Mutating a minibinder against BA75_00955T0

The target was BA75_00955T0, from Komagataella.

Target sequence: MSKRSNDVEDPPLKRKKVEKSSSYTLYVKNINDKLKPHQLEQQLYYLFSVYGDVVAINCPPKMRGQAFISLSDSNDTIVARNKLQNRVIFGKKLIIEFAKNNSKKIEDSF

Starting minibinder: SPYTPEEQVSRFLDLRETNPKMPMRKKVEIALDDFGFHSADSAEVLIAIQGKLPKEERKEFLRVLRRIVKARQ

Structure prediction before any mutation:
């Protein structure tokens, strides 16, 4: 049951946007997974929101310490990757790559 | 920065609480100049602040912050 007072914006849920060209996905690795999965998604949402509008966050349960984060603008993804690459966040250095194919992969499987 | 991350968050939230009519741009400028937001380790502060702001204020906070980050870097 929700205990929130509802004054805080929730991160976007995993609801796959049908976007073929307007989102740019970052593949983030080496994430400390001590946080519970939904807390990790929320923390990543807040972190990457500093650089642009986050349109999707996927933390697949089979890919521990990894996440796919999609922003609405390519320049924002470049800035986010450059500013966060190798930075110690949550106790471990983030490793960030541009995920050229991931923005379409899940859409095609369904 | 002369303040710890926890102190930076507290000072920003206190500024917000005691100055409800102050524009967000001014609050963020004060935080940058006085609290040291710009340090390389500010990510945790920015995460924490966002988690404590109501949705409308969070949107404005990000709008202001992104503009400043782009202009200075």

All structures and binding effects described here were predicted by computer, and none was measured.

Round 1 made two mutations in the binder, Ser39→Asp and Ala40→Asp. Ser39, in a loop, had no steady contact with the target, while Ala40, in helix 3, made a backbone hydrogen bond to target Arg87. With both mutations, predicted binding came out stronger than for the starting design, and this variant became the reference, the best design so far and the base for further mutations. Asp39 made no steady contact and Asp40 only grazed Arg87. Negative charge near that arginine may have helped, though neither mutation can be credited alone.

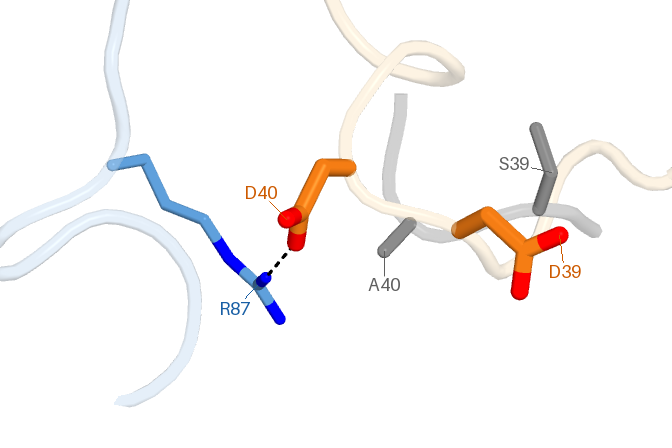
Ser39→Asp and Ala40→Asp near target Arg87, with old side chains in gray, new ones in orange and target residues in blue. Each close-up shows one of several predicted models, with close polar atoms joined by dashes; only those that persist from model to model count as bonds in the text.

Round 2 tried Gly51→Ala in the binder's helix 3, where the glycine had brushed target Val8 and Tyr46. Introducing it lowered the predicted affinity, so the reference stayed. Ala51 packed against Tyr46, but binder Arg58 lost its packing on target Tyr45. Even a methyl group here may have disturbed the neighbouring contacts.

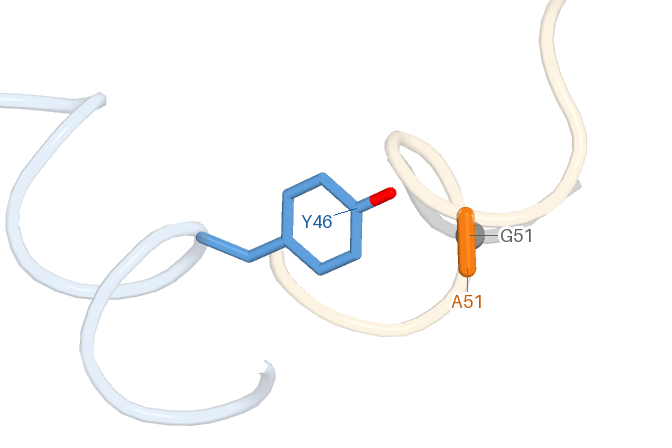
Gly51→Ala beside target Tyr46.

Round 3 combined Gln50→Trp, Lys55→Tyr and Arg58→Leu. Binder Gln50, in helix 3, had packed against target Tyr46 and hydrogen-bonded to its backbone. In helix 4, Lys55 had shared a backbone hydrogen bond with target Asp7 and rested on Glu9, while Arg58 had a salt bridge to Glu9, a hydrogen bond to Tyr45 and packing on Tyr45 and Tyr46. Once the mutations were introduced, the modelled interaction weakened sharply, and they were dropped. The binder could not be placed with confidence. So much polar chemistry had changed at once that no single cause could be identified.

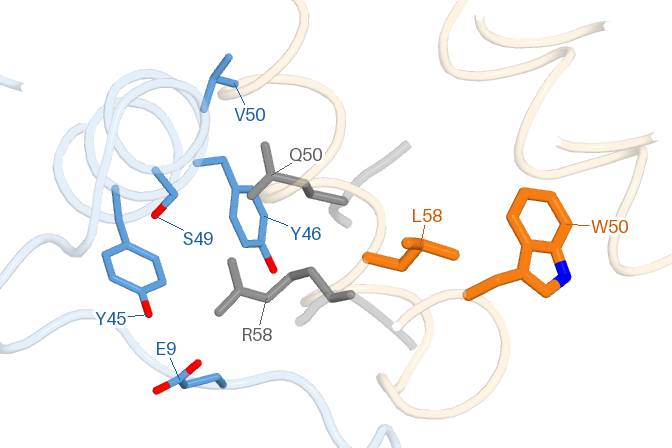
Gln50→Trp and Arg58→Leu, overlaid on the reference pose, with target Glu9, Tyr45 and Tyr46.

Round 4 paired Leu62→Met with Arg66→His in helix 4. Binder Leu62 had packed on target Ser49. Arg66 had hydrogen-bonded to the backbone of target Ser49 and Gly52, lain against Gly52 and formed a salt bridge with Asp53. With this pair, predicted binding came out far weaker than for the reference, which was kept. No reliable pose emerged. Histidine, short and mostly uncharged, probably could not do arginine's job, although the methionine may also have contributed.

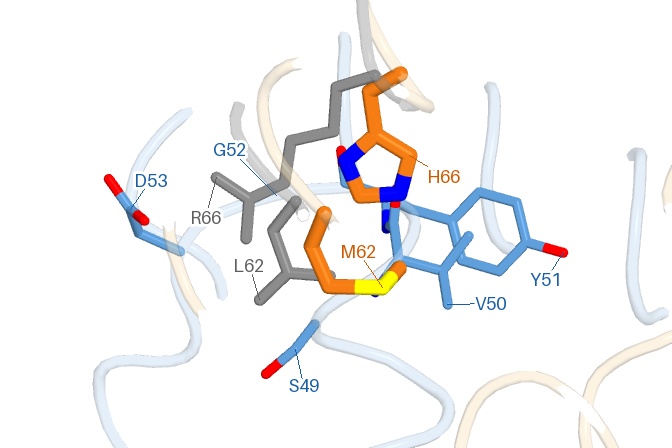
Leu62→Met and Arg66→His, overlaid on the reference pose, near target Ser49, Gly52 and Asp53.

Round 5 tested Arg66→Trp alone, replacing the same links to target Ser49, Gly52 and Asp53. This greatly lowered the predicted affinity and was discarded. The binder's placement was again uncertain. Since neither ring served here, the site probably needed arginine's positive charge and its ability to donate several hydrogen bonds at once.

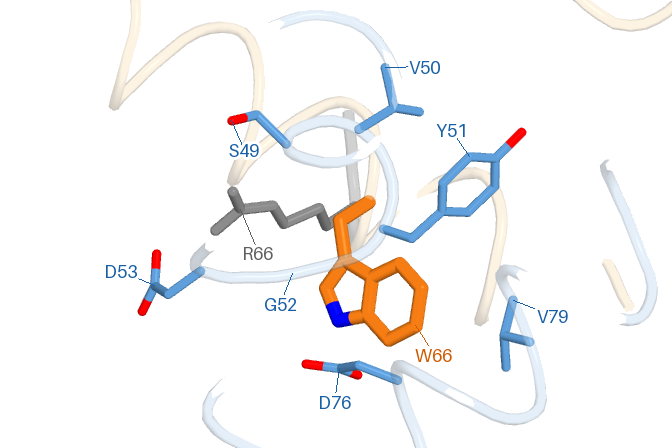
Arg66→Trp, overlaid on the reference pose, near target Ser49, Gly52 and Asp53.

Round 6 made Arg58→Ala, trimming the binder side chain that had reached target Glu9, Tyr45 and Tyr46. The computed interaction weakened greatly, and the reference stood. There was no trustworthy complex to inspect, but alanine offers neither charge nor much surface, so the loss suggested that Arg58 was an anchor.

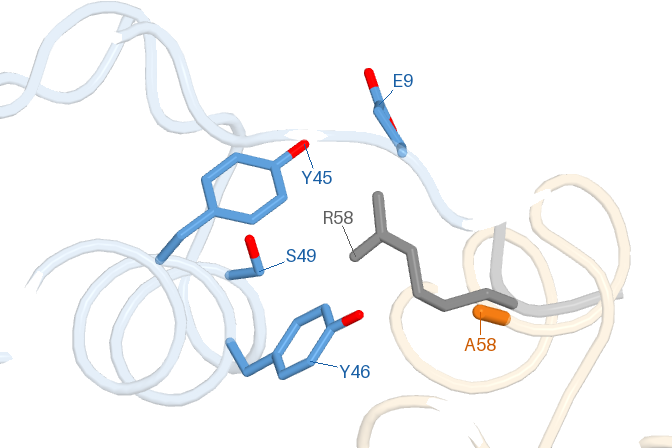
Arg58→Ala, overlaid on the reference pose, with target Glu9, Tyr45 and Tyr46.

Round 7 put Arg58→Lys at the same spot beside target Glu9 and the tyrosines. With lysine, predicted binding came out far weaker than for the reference, so arginine stayed. No dependable pose was found. Positive charge was apparently not enough: arginine's flat guanidinium group can lie against aromatic rings and spread its hydrogen bonds in ways that lysine's amine cannot.

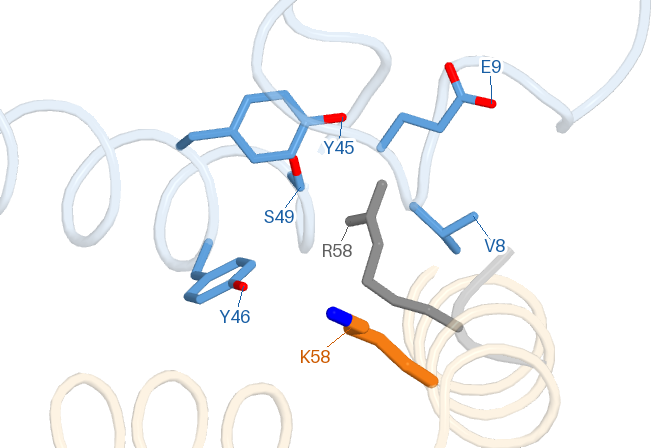
Arg58→Lys with target Glu9, Tyr45 and Tyr46.

Round 8 tried Gln50→Val, replacing the binder residue that had packed on target Tyr46 and bonded to its backbone. Introducing valine cut the predicted affinity steeply, and it was not kept. The binding mode was left unresolved. A short, branched side chain with no polar group presumably could not stand in for that hydrogen bond.

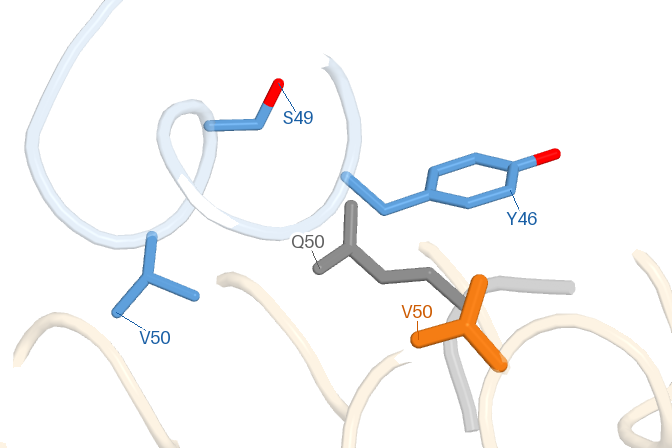
Gln50→Val near target Tyr46, Ser49 and Val50.

Round 9 made Gln50→Lys at the same contact with target Tyr46. Once lysine was introduced, the modelled interaction became much weaker, leaving the reference unchanged. This variant also lacked a credible pose. Lysine is long and can donate hydrogen bonds, so the site may have required a neutral amide in particular.

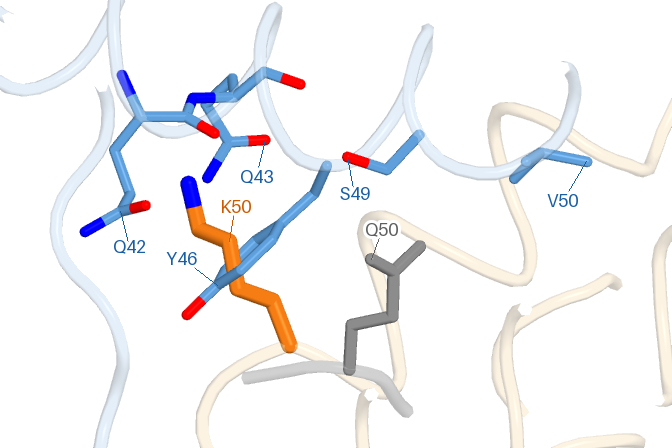
Gln50→Lys, overlaid on the reference pose, near target Gln43, Tyr46 and Val50.

Round 10 combined Gln50→Asn with Lys55→Tyr, changing the binder residues that had met target Tyr46 and target Asp7 and Glu9, respectively. With these, predicted binding came out far below that of the reference, and both were dropped. The binder had no convincing placement. Asparagine keeps the amide but is one carbon shorter and may not have reached, though its effect could not be separated from that of Tyr55.

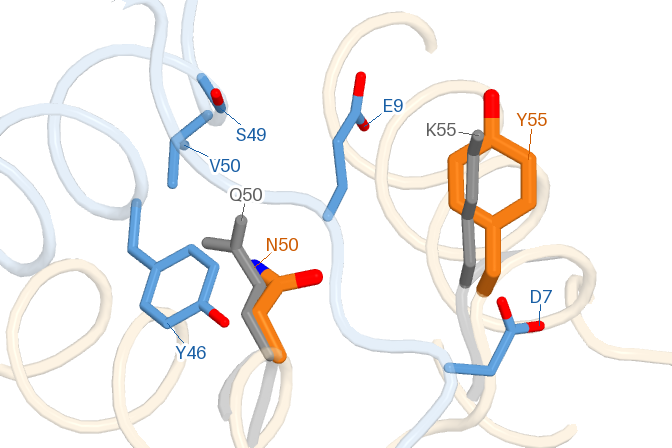
Gln50→Asn and Lys55→Tyr, overlaid on the reference pose, with target Asp7, Glu9 and Tyr46.

Round 11 made Lys55→Arg and Glu56→Ser in helix 4. Binder Lys55 had engaged target Asp7 and Glu9, whereas Glu56 had no lasting contact. Introducing the pair lowered the predicted affinity substantially, and the reference remained. Neither new residue held a contact, and binder Arg58 lost its packing on target Tyr45. That disturbance may have mattered, but which mutation caused it was unclear.

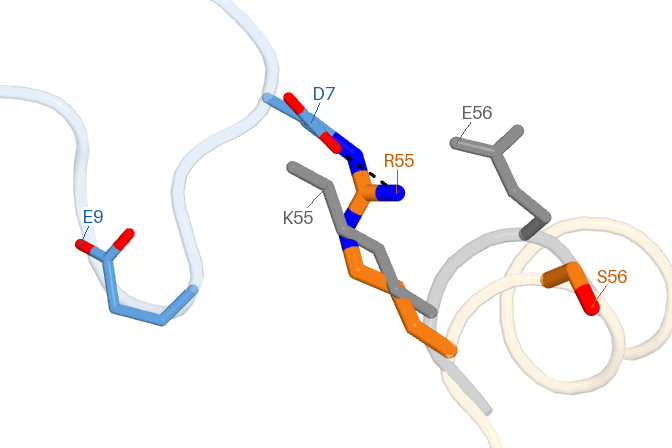
Lys55→Arg and Glu56→Ser near target Asp7 and Glu9.

Round 12 reversed a charge with Asp40→Arg, where the binder's aspartate had lightly touched target Arg87. The computed interaction weakened, so aspartate was retained. Arg40 also only grazed Arg87. Elsewhere, binder Arg66 gained packing on target Val50 and Arg58 lost it on Tyr45. Repulsion between Arg40 and Arg87 was a plausible cause, in keeping with round 1.

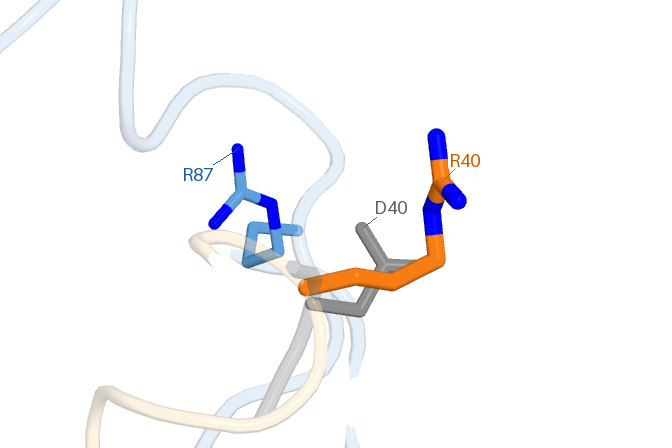
Asp40→Arg beside target Arg87.

Round 13 tried His38→Leu at a binder loop position with no steady target contact. With leucine, predicted binding came out stronger, and this variant became the reference. Leu38 made no steady contact either, although binder Ile47 regained the packing on target Gln43 seen in the starting design. The contacts did not really explain the gain, which may have been indirect.

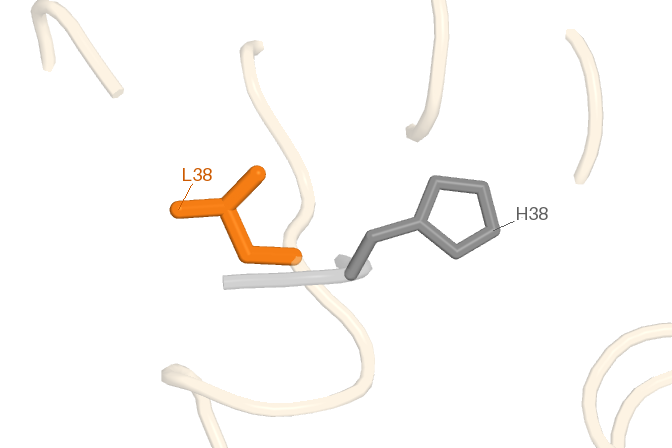
His38→Leu, with no target residue close enough to be drawn.

Round 14 made Arg58→Trp. In the new reference, this binder arginine packed on target Tyr45 and Tyr46 and hydrogen-bonded to Ser49. Introducing tryptophan lowered the predicted affinity by a wide margin, and it was set aside. Trp58 kept only the Tyr46 contact, and the pose shifted. Binder Leu38 picked up target Val50 and Arg87, and Ala43 met Gln43, but binder Leu46 left target Val50 and Ile47 left Leu47 and Phe90. Like charge alone, a flat surface alone seemed insufficient at position 58.

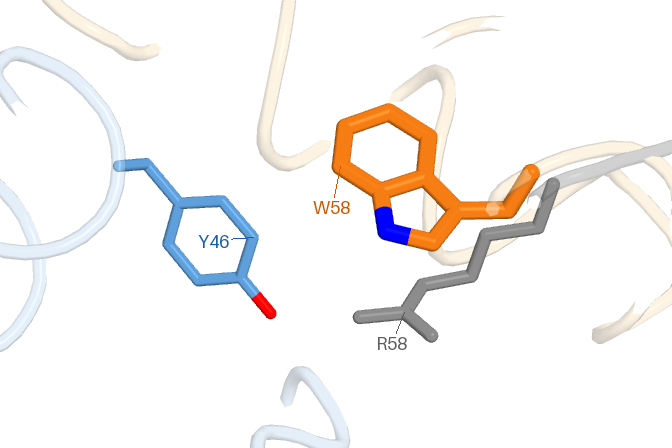
Arg58→Trp beside target Tyr46, with the earlier binder overlaid on the new pose.

Round 15 paired Leu46→Ile with Gly51→Ala in helix 3. Binder Leu46 had packed on target Val50, and Gly51 had skimmed target Tyr46. Once both were introduced, the modelled interaction weakened severely, and neither was kept. Ile46 still met Val50, but Ala51 had no steady contact and the binder moved. Its Leu62 and Arg66 gained packing on target Tyr46 and Val50, respectively, while Gln50 lost its hydrogen bond and Arg58 came off both tyrosines. As in round 2, Ala51 accompanied a displaced Arg58 contact, and the branched isoleucine may have added to the problem.

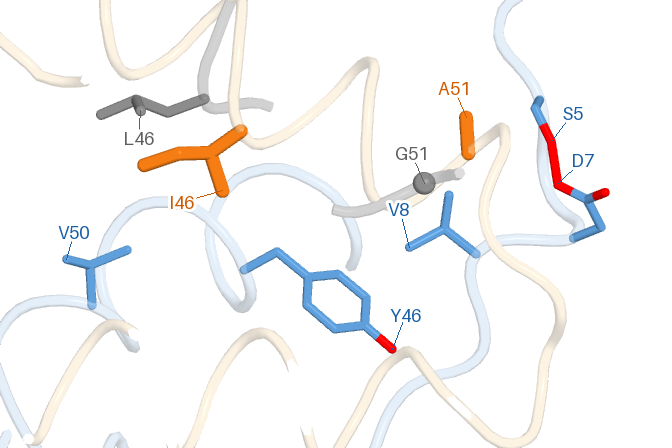
Leu46→Ile and Gly51→Ala near target Val8, Tyr46 and Val50.

Round 16 combined Arg58→Gln, Leu62→Phe and Gln73→Asp. Binder Arg58 had contacted target Tyr45, Tyr46 and Ser49, Leu62 had rested on Ser49, and the terminal Gln73 had brushed Val79 and Lys83. With these mutations, predicted binding came out far weaker than for the reference, which stayed. No confident placement was obtained. Given the earlier rounds, losing Arg58 could have been enough, so little was learned about the other positions.

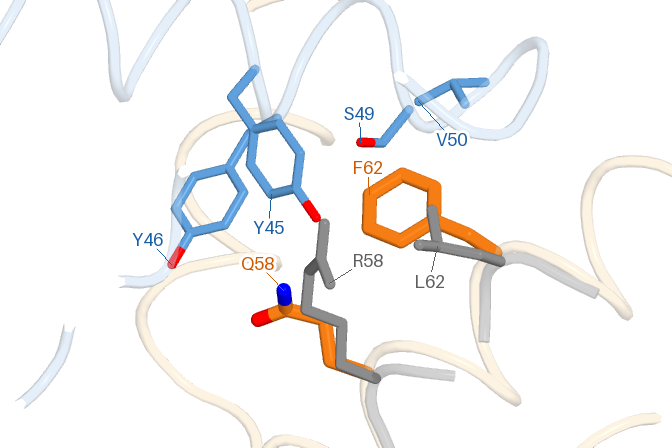
Arg58→Gln and Leu62→Phe, overlaid on the reference pose, near target Tyr45, Tyr46 and Ser49.

Round 17 made Ala43→Leu, Phe61→Leu and Arg72→Asn. Binder Ala43, in helix 3, had only just reached target Leu47 and Ile89. In helix 4, Phe61 had no steady contact and Arg72 had grazed target Lys83. Introducing all three raised the predicted affinity, and the variant became the reference. Leu43 packed against Leu47 and Ile89, while Leu61 and Asn72 engaged the target no more than their predecessors. Target Arg87 gained a backbone hydrogen bond from binder Leu38, plus packing and a salt bridge from Asp40, although binder Leu46 lost target Val50. Better filling of a hydrophobic patch was a likely explanation, but Leu43 was never tested alone.

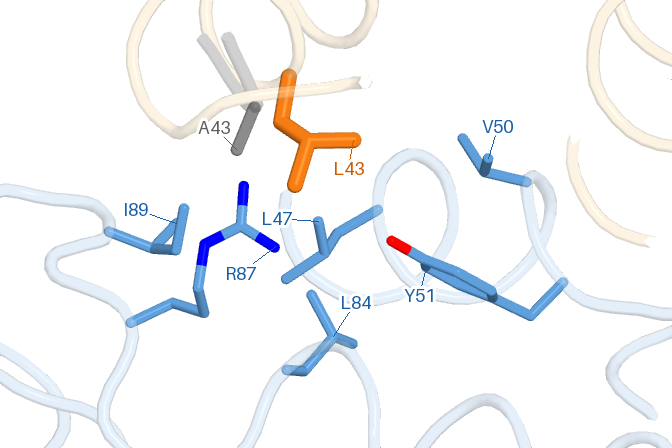
Ala43→Leu among target Leu47, Arg87 and Ile89.

Round 18 paired Ala48→Arg in helix 3 with Lys55→Gly. Binder Ala48 had no steady contact, and Lys55 had packed on target Asp7. Once these were introduced, the predicted interaction stayed about the same, and the reference was kept. Neither new residue held on to the target, suggesting that the Asp7 contact was dispensable in this design.

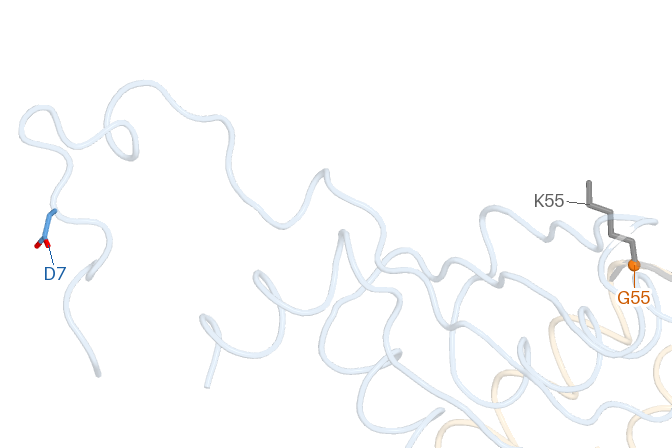
Lys55→Gly near target Asp7.

Round 19 made Asn19→Arg in a loop and Glu56→Lys in helix 4, both binder positions without steady target contacts. With them, predicted binding came out about equal to the reference, and they were not carried forward. Both remained off the interface, which probably explained the indifference, though binder Lys55 gained packing on target Glu9.

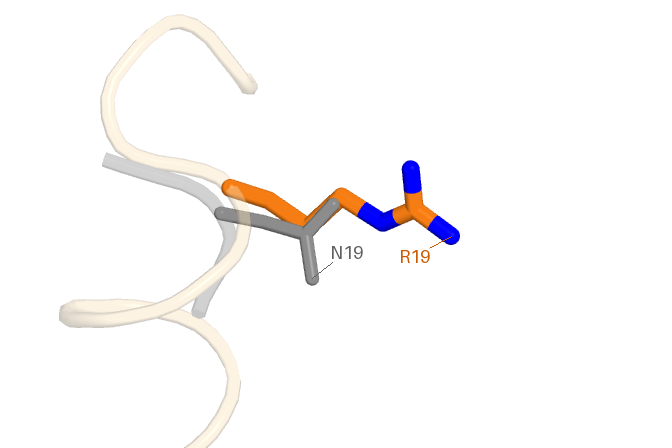
Asn19→Arg, with no target residue close enough to be drawn.

The best design overall was the one from round 17, carrying His38→Leu, Ser39→Asp, Ala40→Asp, Ala43→Leu, Phe61→Leu and Arg72→Asn. It was predicted to bind far better than the starting design, with a confidently modelled interface.

Final minibinder: SPYTPEEQVSRFLDLRETNPKMPMRKKVEIALDDFGFLDDDSLEVLIAIQGKLPKEERKELLRVLRRIVKANQ

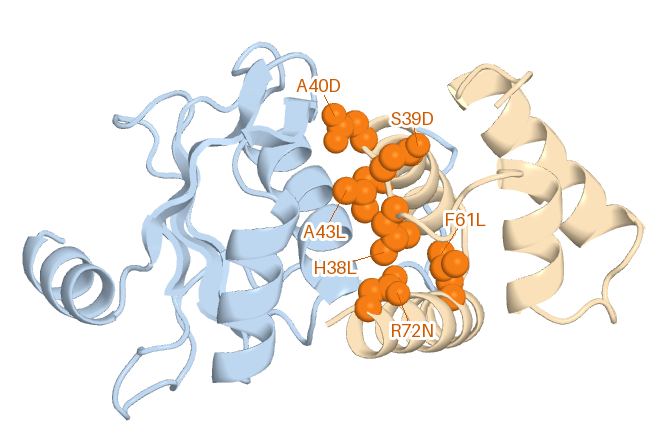
The whole final complex, with the target in pale blue, the binder in pale orange and side chains that differ from the start as orange spheres.

For this target, the predictions favored keeping three polar binder residues: Gln50, with a neutral amide long enough to reach the backbone of target Tyr46; Arg58, against target Tyr45, Tyr46 and Ser49; and Arg66, bonded to the target backbone at Ser49 and Gly52 and paired with Asp53. Every variant that replaced one of them fared far worse, even with lysine for Arg58.

Around these, the favored design had hydrophobic side chains: binder Leu43 on target Leu47 and Ile89, Ile47 on Gln43, Tyr46, Leu47 and Phe90, and Leu62, Leu65 and Val69 on Ser49, Val50 and Tyr51, respectively. None of these was tested alone. Near target Arg87, the predictions favored acidic Asp40, supported by backbone hydrogen bonds from binder Leu38 and Asp39. They argued against arginine at binder position 40 and against enlarging Gly51, while adding positive charge away from the interface brought no predicted gain.